Side-chain replacements in a minibinder against a YbjN domain-containing protein

The target is a YbjN domain-containing protein from the TACK group.

Target sequence: MLSEDLVKKVKDILDGMNVRYEEGKVKDATFLISLWRTDKWDELEIDIVISPGNLVVLFSTLPVSSEGRENWLLNKNWDYNFAHFATDISGNVIVVSNIRGEDVSEELMRLSLASIIRAADDLKEAIEEESGNTIR

Starting minibinder: MEPKEEATITLRRQTRDGEIVHTSDIFVYEDDDIITYAIEGEVSTPEGVLFESRLILRFPKSEDFLLR

Predicted structure:
């Protein structure tokens, strides 16, 4: 699949979902920044990188440090079929999903996005429970 | 090292508490085998920066590595 065709396919899917996003192109890749409202996040950023190497990377970097919750994050990775927790260089928690470009479909994109959103919501719920469940 | 190319993507959203700005600065580095995208993200308000992130994505130039 030509890179331009893949970009159009991804954008058409997002447009069909009524998702607000901004597009940038750098080198041979297309970057999309999208914003989502979820059950736990008023504004969840999900970024999508469409690479010339036939790979689509979806990720959300969360304003949550991974320090002190590494085991929780690793254990939670059993809960998500199409995404996983990781960390960025700054130590922030990220949620990542990778799709081979030739496998991109509306169904798979929705599954990946849903897994990212569920993981992000689960983390925020856990943090809220920590705050409301001070040591007693 | 200097990047081969860079770009900035900005998404602005108005809230009842003011404008929130999501910015990604992307820097591209390239060698014979790999294209590297260094992504520096920021979320800010008029009062200041709420959040910063740094991520590196590496894409091999050969599709064979995508299937490993």
């Amino acid at each position: 699949m030509l890179s331009e065709d893949l970009v159009k396919k991804v954008k058409d899917i997002l447009d069909g979902m009524n998702v607000r996003y901004e597009e940038g192109k750098v080198k041979d890749a297309t970057f999309l920044i999208s914003l989502w409202r979820t059950d736990k996040w008023d504004e969840l950023e999900i970024d999508i990188v469409i690479s010339p190497g036939n790979l689509v990377v979806l990720f959300s970097t969360l304003p949550v440090s991974s320090e002190g919750r590494e085991n929780w994050l690793l254990n939670k990775n059993w809960d998500y079929n199409f995404a996983h927790f990781a960390t960025d260089i700054s130590g922030n928690v990220i949620v990542v999903s990778n799709i081979r470009g030739e496998d991109v479909s509306e169904e798979l994109m929705r599954l990946s996005l849903a897994s990212i959103i569920r993981a992000a919501d689960d983390l925020k719920e856990a943090i809220e429970e920590e705050s409301g469940n001070t040591i007693r | 090292m200097e990047p081969k190319e860079e770009a900035t993507i900005t998404l602005r959203r108005q809230t009842r508490d003011g404008e929130i700005v999501h910015t990604s600065d992307i820097f591209v580095y390239e060698d014979d085998d790999i294209i590297t995208y260094a992504i520096e993200g920021e979320v800010s308000t008029p009062e200041g920066v709420l959040f910063e992130s740094r991520l590196i994505l590496r894409f091999p130039k050969s599709e064979d590595f995508l299937l490993r």

All structures and effects on binding described here are computed predictions, not measurements.

1. The first variant changes the binder's Ile9 to Leu, Ile26 to Val and Leu66 to Lys, and is predicted to weaken binding. In the first strand, Leu9 keeps the target's Gly24, Phe31 and Ile33 but loses Glu22. Val26, in the second strand, retains the partners of isoleucine. Lys66 gives up the loop's contact with target Asn54 and Leu55, and binder Arg12 loses a backbone hydrogen bond to target Arg20. Poorer packing may be responsible, though no replacement is isolated. The starting design remains the parent, the best so far and the basis for the next variant.

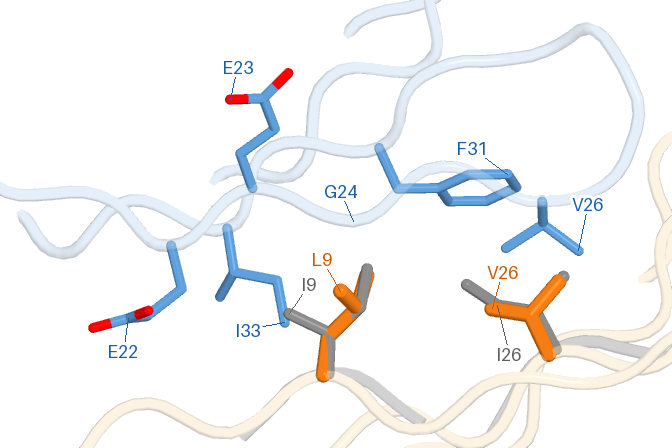
Ile9 to Leu and Ile26 to Val near target Glu22, Gly24, Val26, Phe31 and Ile33, with old side chains gray, new ones orange and target residues blue. Each close-up shows one of several predicted models, with close polar atoms joined by dashes; a bond that most other predictions lack is treated as absent in the text.

2. Replacing Glu5 with Trp, Tyr37 with Asp and Glu63 with Lys is strongly disfavored by the calculation. The binder can no longer be placed reliably, so only the old contacts offer clues. Glu5 lies against target Val26 and Lys27, Tyr37 in the third strand covers target Val26, Ala29 and Phe31, and Glu63 has no stable partner. A short, charged aspartate facing that nonpolar patch is a plausible cause, but the other replacements may contribute. The parent stays.

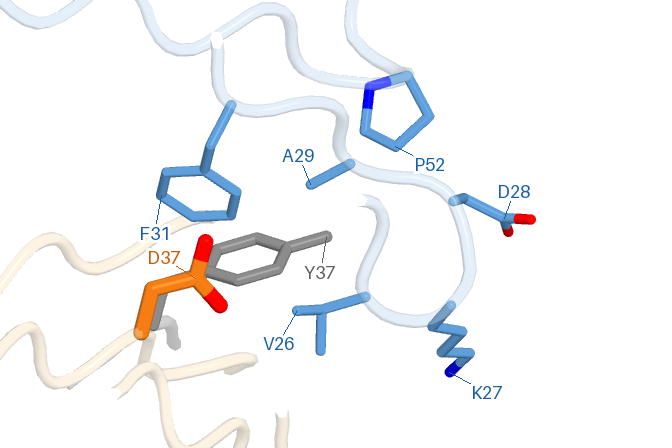
Tyr37 to Asp, shown with target Val26, Lys27, Ala29 and Phe31.

3. With His22 to Arg, Arg54 to His and Leu55 to Met, predicted binding is essentially unchanged. The binder's His22 touches target Leu35 and hydrogen bonds to Glu43 and Glu45, whereas arginine keeps only Glu45, through a salt bridge. In the fourth strand, His54 preserves the backbone bonds to target Asp88 and Ile89 and adds packing against Ile89, while Met55 reaches target Ile94 as well as Phe59. Gains and losses may cancel, and the parent is retained.

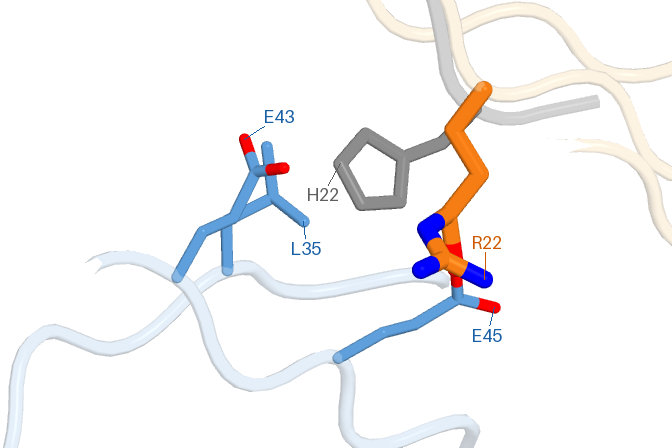
His22 to Arg beside target Leu35, Glu43 and Glu45.

4. Phe51 to Leu, Leu55 to Arg and Ile56 to Glu, all in the binder's fourth strand, leave the score about level. Leu51 still meets target Thr61, Leu62 and Pro63, though not Asn92. Arg55 lies against target Phe59 and Ile94, and Glu56 stays on target Ile89. Long charged side chains have nonpolar stems, which may explain how they substitute here. None is carried forward.

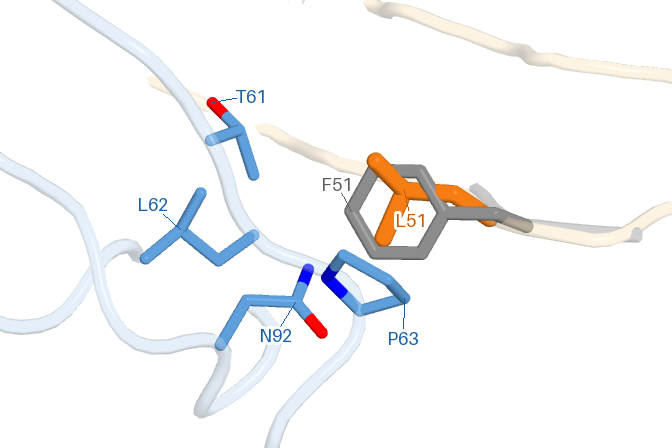
Phe51 to Leu with target Thr61, Leu62, Pro63 and Asn92.

5. Changing Leu11 to Tyr and Ile34 to Ala is predicted to strengthen binding. Tyr11 keeps all the target partners of leucine (Arg20, Tyr21, Glu22, Ile33 and Leu35) and adds Ser34. A broad ring with a polar tip seems suited to this mixed polar and nonpolar surface. Binder position 34 has no steady contact before or after, so tyrosine is the likelier contributor, although an indirect effect of alanine is possible. This variant becomes the parent.

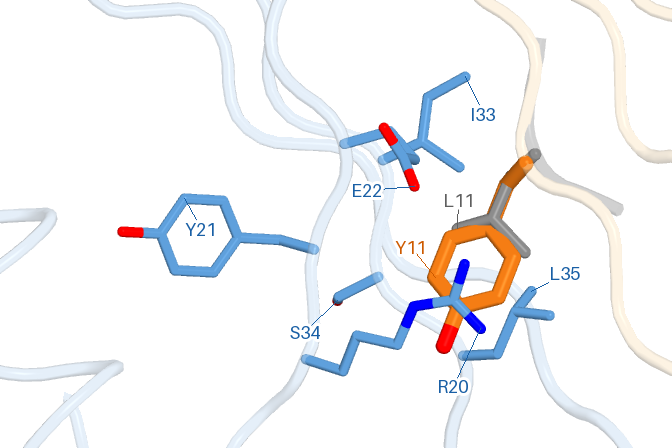
Leu11 to Tyr among target Arg20, Tyr21, Glu22, Ile33, Ser34 and Leu35.

6. The variant with Arg12 to Glu and Phe59 to Leu is inferior by the score. The binder's Phe59, in the fourth strand, spans target Val49, Ser51 and Val57, but leucine reaches only Ser51. Glu12 lacks the backbone bond to target Arg20. Elsewhere, binder Phe65 leaves target Leu55, and binder Glu63 approaches the like-charged target Glu102. Uncovering the two valines probably costs hydrophobic packing, though the effects cannot be separated. Both replacements are dropped.

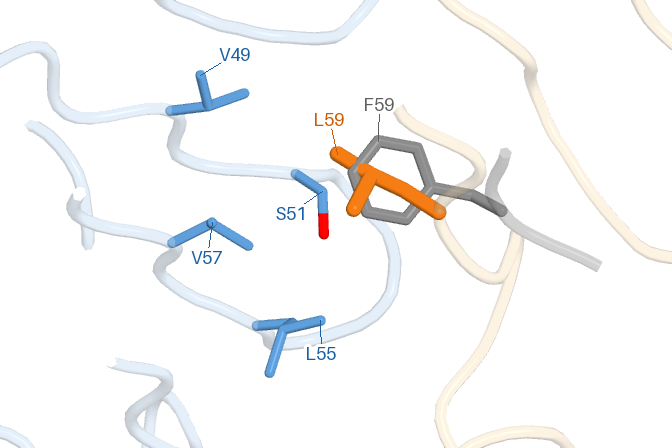
Phe59 to Leu near target Val49, Ser51, Leu55 and Val57.

7. On its own, Leu57 to Tyr is predicted to impair binding. Leucine in this fourth-strand position rests against target Val49, while tyrosine contacts target Val57 and Phe59 instead. The larger ring may fit poorly, or its hydroxyl may be unwelcome among nonpolar side chains. Finding new partners need not improve a design, and the parent keeps leucine.

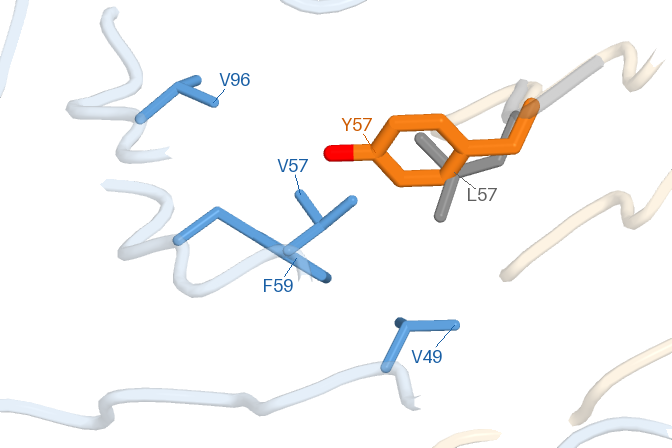
Leu57 to Tyr with target Val49, Val57, Phe59 and Val96.

8. Glu5 to Ile together with Thr10 to Lys makes little difference to the calculation. Ile5 loses the packing against target Val26 and Lys27 and the hydrogen bond to the Lys27 backbone, and binder Ala7 and Val28 also lose contact with this stretch. Position 10 only grazes target Glu22 with either side chain. That so much can go at no clear cost suggests these contacts contribute little. The parent is unchanged.

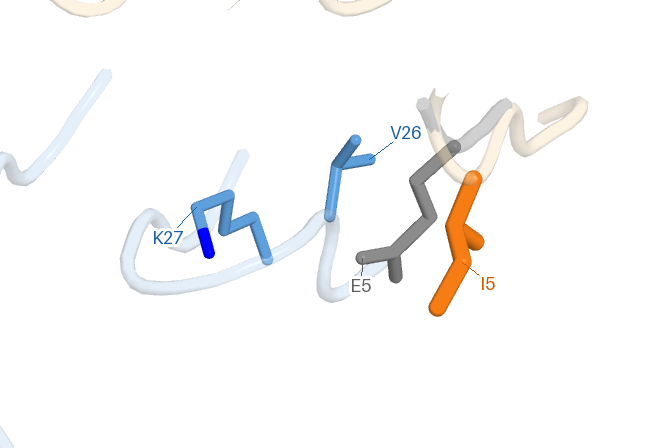
Glu5 to Ile beside target Val26 and Lys27.

9. The calculation disfavors the combination of Ile9 to Val, Arg54 to Gly and Phe65 to Asp. Val9 keeps its target neighbors and adds Glu23. Gly54 preserves the backbone bonds but has no side chain to lay against target Ile89, and glycine tends to destabilize strands. Asp65 loses the loop's contact with target Leu55, and binder Tyr37 separates from target Phe31. Any of these changes could matter, and the variant is set aside.

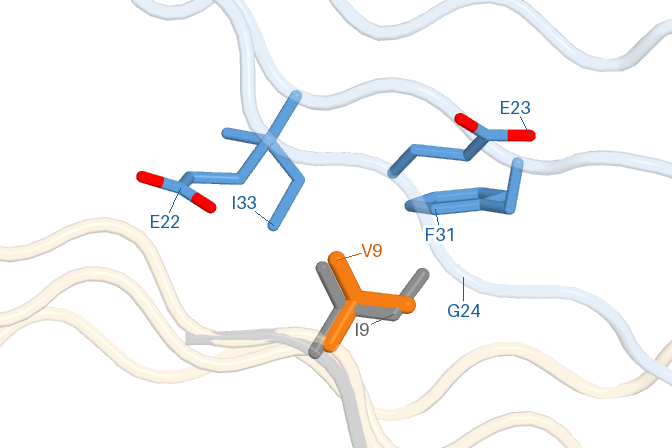
Ile9 to Val with target Glu22, Glu23, Gly24, Phe31 and Ile33.

10. A variant carrying Ile39 to Val, Pro46 to Glu and Arg54 to Glu scores about the same as the parent. Val39, in the third strand, still touches target Phe31, and loop position 46 makes no steady contact either way. Glu54 maintains the backbone bonds to target Asp88 and Ile89 and the packing on Ile89. The charge reversal is probably tolerated because those bonds use the binder's main chain. The parent stays in place.

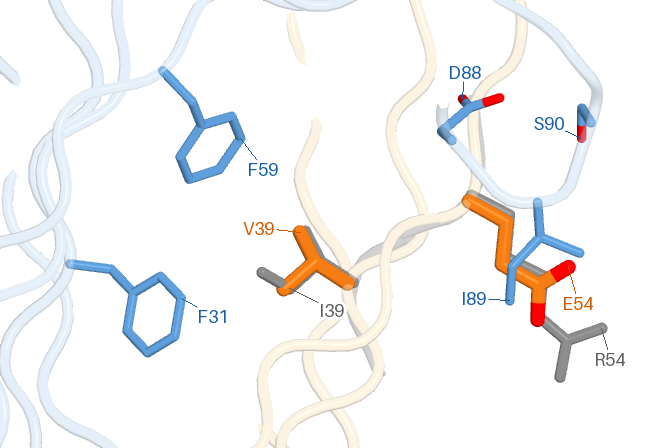
Arg54 to Glu and Ile39 to Val with target Phe31, Phe59, Asp88, Ile89 and Ser90.

11. Tyr11 to Phe with Ile39 to Trp is predicted to weaken binding sharply. No trustworthy arrangement of the complex emerges. In the parent, Tyr11 covers the surface around target Ile33 and Leu35, and Ile39 meets target Phe31. Phenylalanine removes only a hydroxyl, which the earlier leucine also lacked, whereas tryptophan adds considerable bulk. Crowding at position 39 is therefore the likelier explanation, though unproven. Neither replacement is kept.

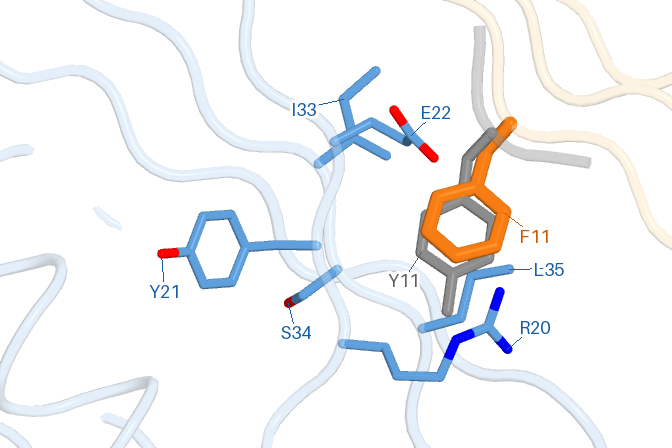
Tyr11 to Phe, shown with target Arg20, Tyr21, Glu22, Ile33, Ser34 and Leu35.

12. The single replacement Ser24 to Leu is favored by the calculation. Serine, in the binder's second strand, only brushes target Ile33, Glu45 and Asp47. Leucine settles against Ile33 and Asp47, probably filling space that serine leaves open. The gain comes even though binder Tyr11 loses target Ser34 and binder Arg12 loses its bond to target Arg20, so neither contact appears essential. This variant is the new parent.

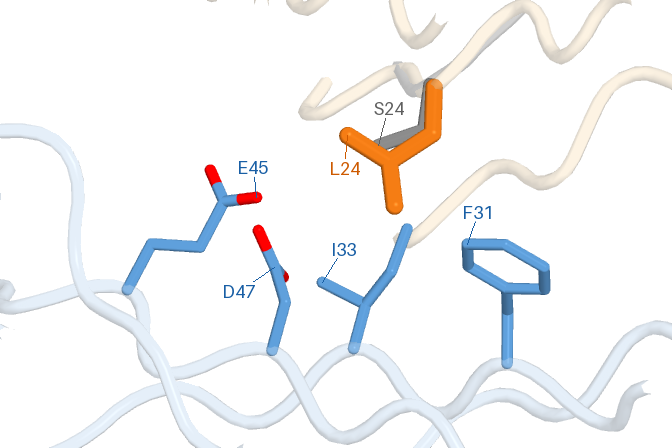
Ser24 to Leu near target Phe31, Ile33, Glu45 and Asp47.

13. Leu67 to Tyr has no appreciable effect on predicted binding. This position, in the binder's terminal loop, has no lasting target contact with either side chain. The backbone bond from binder Arg12 to target Arg20 returns, without evident benefit. The replacement is not adopted here.

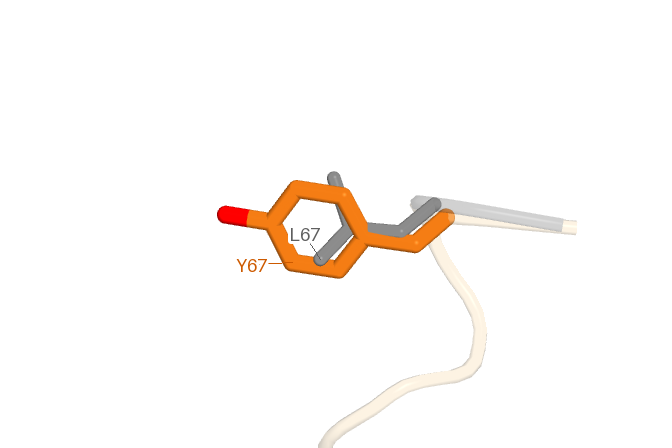
Leu67 to Tyr, with no target residue close enough to be drawn.

14. Ile56 to Met and Phe65 to Leu together are neutral by the score. Met56 only skims target Ile89, where isoleucine sits firmly, and Leu65 loses the contacts of phenylalanine with target Gly53 and Leu55. Binder Ile39 meanwhile gains target Phe59. Either the lost contacts are minor or the new one offsets them. The parent is kept.

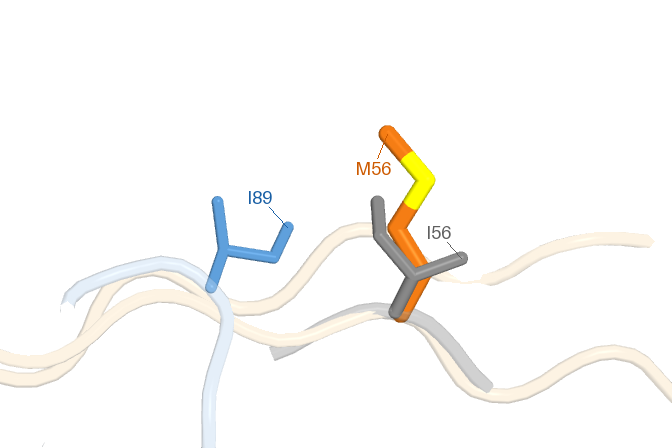
Ile56 to Met beside target Ile89.

15. Combining Arg13 to Tyr, Leu24 to Gln and Phe51 to Ser is predicted to impair binding severely. Tyr13, in the first strand, touches target Leu35 and Glu43 but cannot form the salt bridge of arginine with Glu43, and binder His22 loses that glutamate too. Gln24 stays against target Ile33 and hydrogen bonds to Glu45 and Asp47. Ser51 leaves target Thr61, Leu62 and Asn92 and scarcely reaches Pro63. The new hydrogen bonds apparently cannot repay the lost packing and charge pairing, and the variant is discarded.

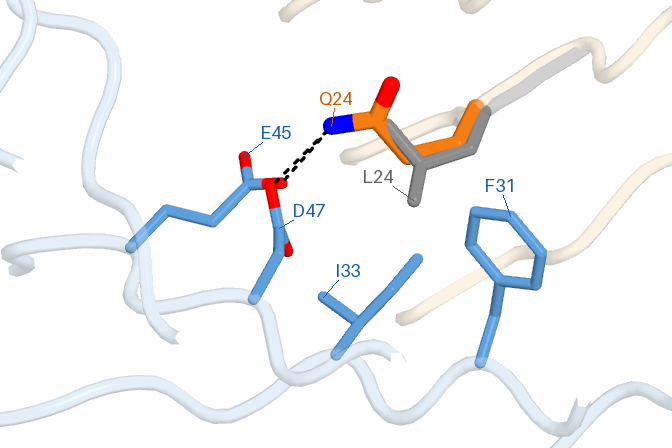
Leu24 to Gln with target Phe31, Ile33, Glu45 and Asp47.

16. With Thr10 to Ile, Arg13 to Asn and Leu24 to His, the variant is inferior by the score. Ile10 remains at the fringe, near target Glu22. Asn13 touches target Leu35 and reduces the Glu43 salt bridge to a hydrogen bond. His24 keeps target Ile33 but trades packing against Asp47 for a hydrogen bond to Glu45. As in the previous variant, the loss may come from removing the charge at 13, making 24 polar, or both. The parent stands.

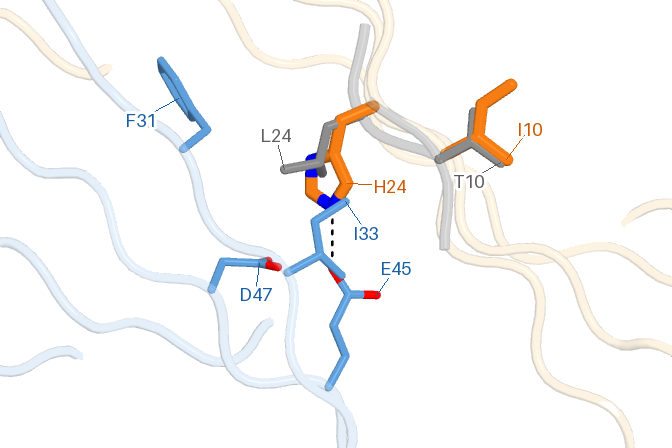
Leu24 to His and Thr10 to Ile with target Phe31, Ile33, Glu45 and Asp47.

17. Ile39 to Ala plus Leu66 to Ile is disfavored by the calculation. Alanine no longer reaches target Phe31, although binder Leu57 now does, and Ile66 loses the contact of leucine with target Leu55. Since valine is tolerated at 39 and the tryptophan variant fares badly, that site may need a medium-sized side chain, but position 66 could equally account for this result. Neither is carried forward.

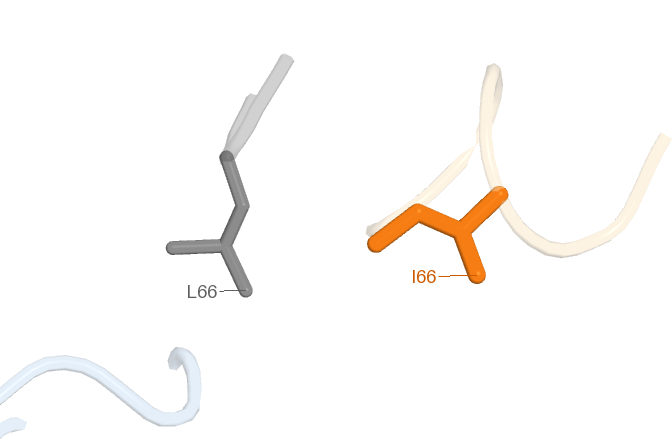
Leu66 to Ile, with the old binder laid onto the new pose and no target residue close enough to be drawn.

18. Lys4 to Val, Ile20 to Thr and Leu67 to Tyr are together predicted to improve binding. Val4, in the first strand, rests against target Lys27, where lysine has no steady contact and may be repelled. In the second strand, Ile20 hardly meets target Glu43, while threonine both touches it and forms a hydrogen bond. Binder Tyr11 regains target Ser34, although binder Phe59 loses target Leu55 and binder Arg13 nears the like-charged target Arg37. Tyr67 makes no steady contact and is neutral alone, so the gain probably comes from Val4, Thr20 or both. All three are kept.

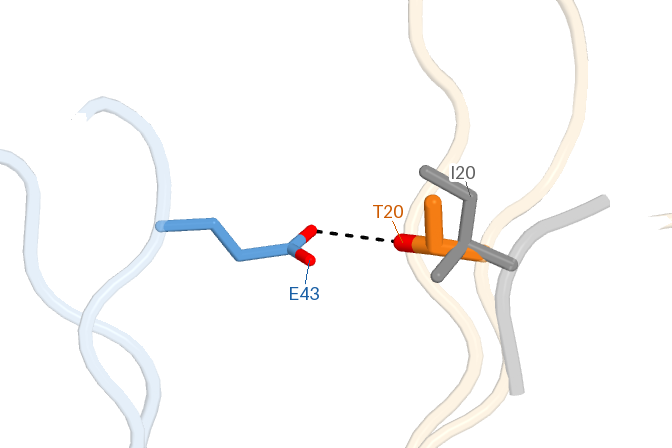
Ile20 to Thr beside target Glu43.

This last variant is the best overall, far superior to the start by the score, and its interface is predicted with confidence. It carries Lys4 to Val, Leu11 to Tyr, Ile20 to Thr, Ser24 to Leu, Ile34 to Ala and Leu67 to Tyr.

Final minibinder: MEPVEEATITYRRQTRDGETVHTLDIFVYEDDDAITYAIEGEVSTPEGVLFESRLILRFPKSEDFLYR

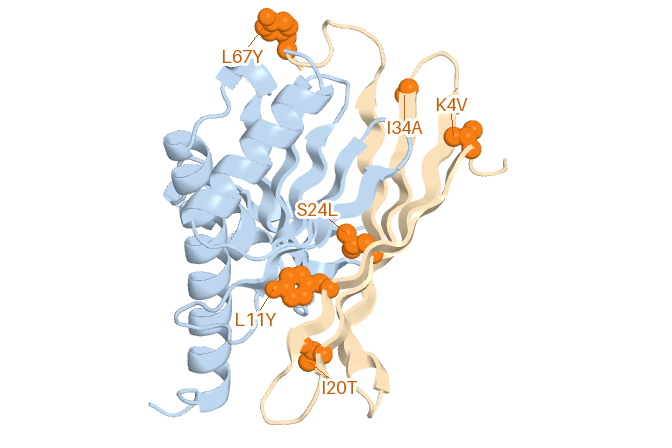
The final complex, with the target pale blue, the binder pale orange and the side chains that differ from the start as orange spheres.

For this target, the predictions favor well-fitted nonpolar side chains on the binder's strands. Over target Val26, Phe31, Ile33 and Leu35, they favor isoleucine at binder position 9, tyrosine at 11 and 37, leucine at 24, and isoleucine or valine at 39. Along target Val49, Val57 and Thr61 to Pro63, they favor leucine at 57, phenylalanine at 59, and phenylalanine or leucine at 51. Leu66 in the loop, against target Leu55, also seems worth keeping.

The acidic target residues Glu43 and Glu45 are served by binder Arg13, Thr20 and His22, which offer a positive charge and hydrogen bond donors. Position 54 bonds to target Asp88 and Ile89 through its backbone and accepts either charge, and positions 55 and 56 are also permissive.

The calculations argue against tyrosine at 57. They also caution against aspartate at 37, tryptophan or alanine at 39, serine at 51, leucine at 59, polar residues at 24 and loss of the charge at 13. Apart from Tyr57 and the original Ser24, these warnings rest on combined replacements and are less certain.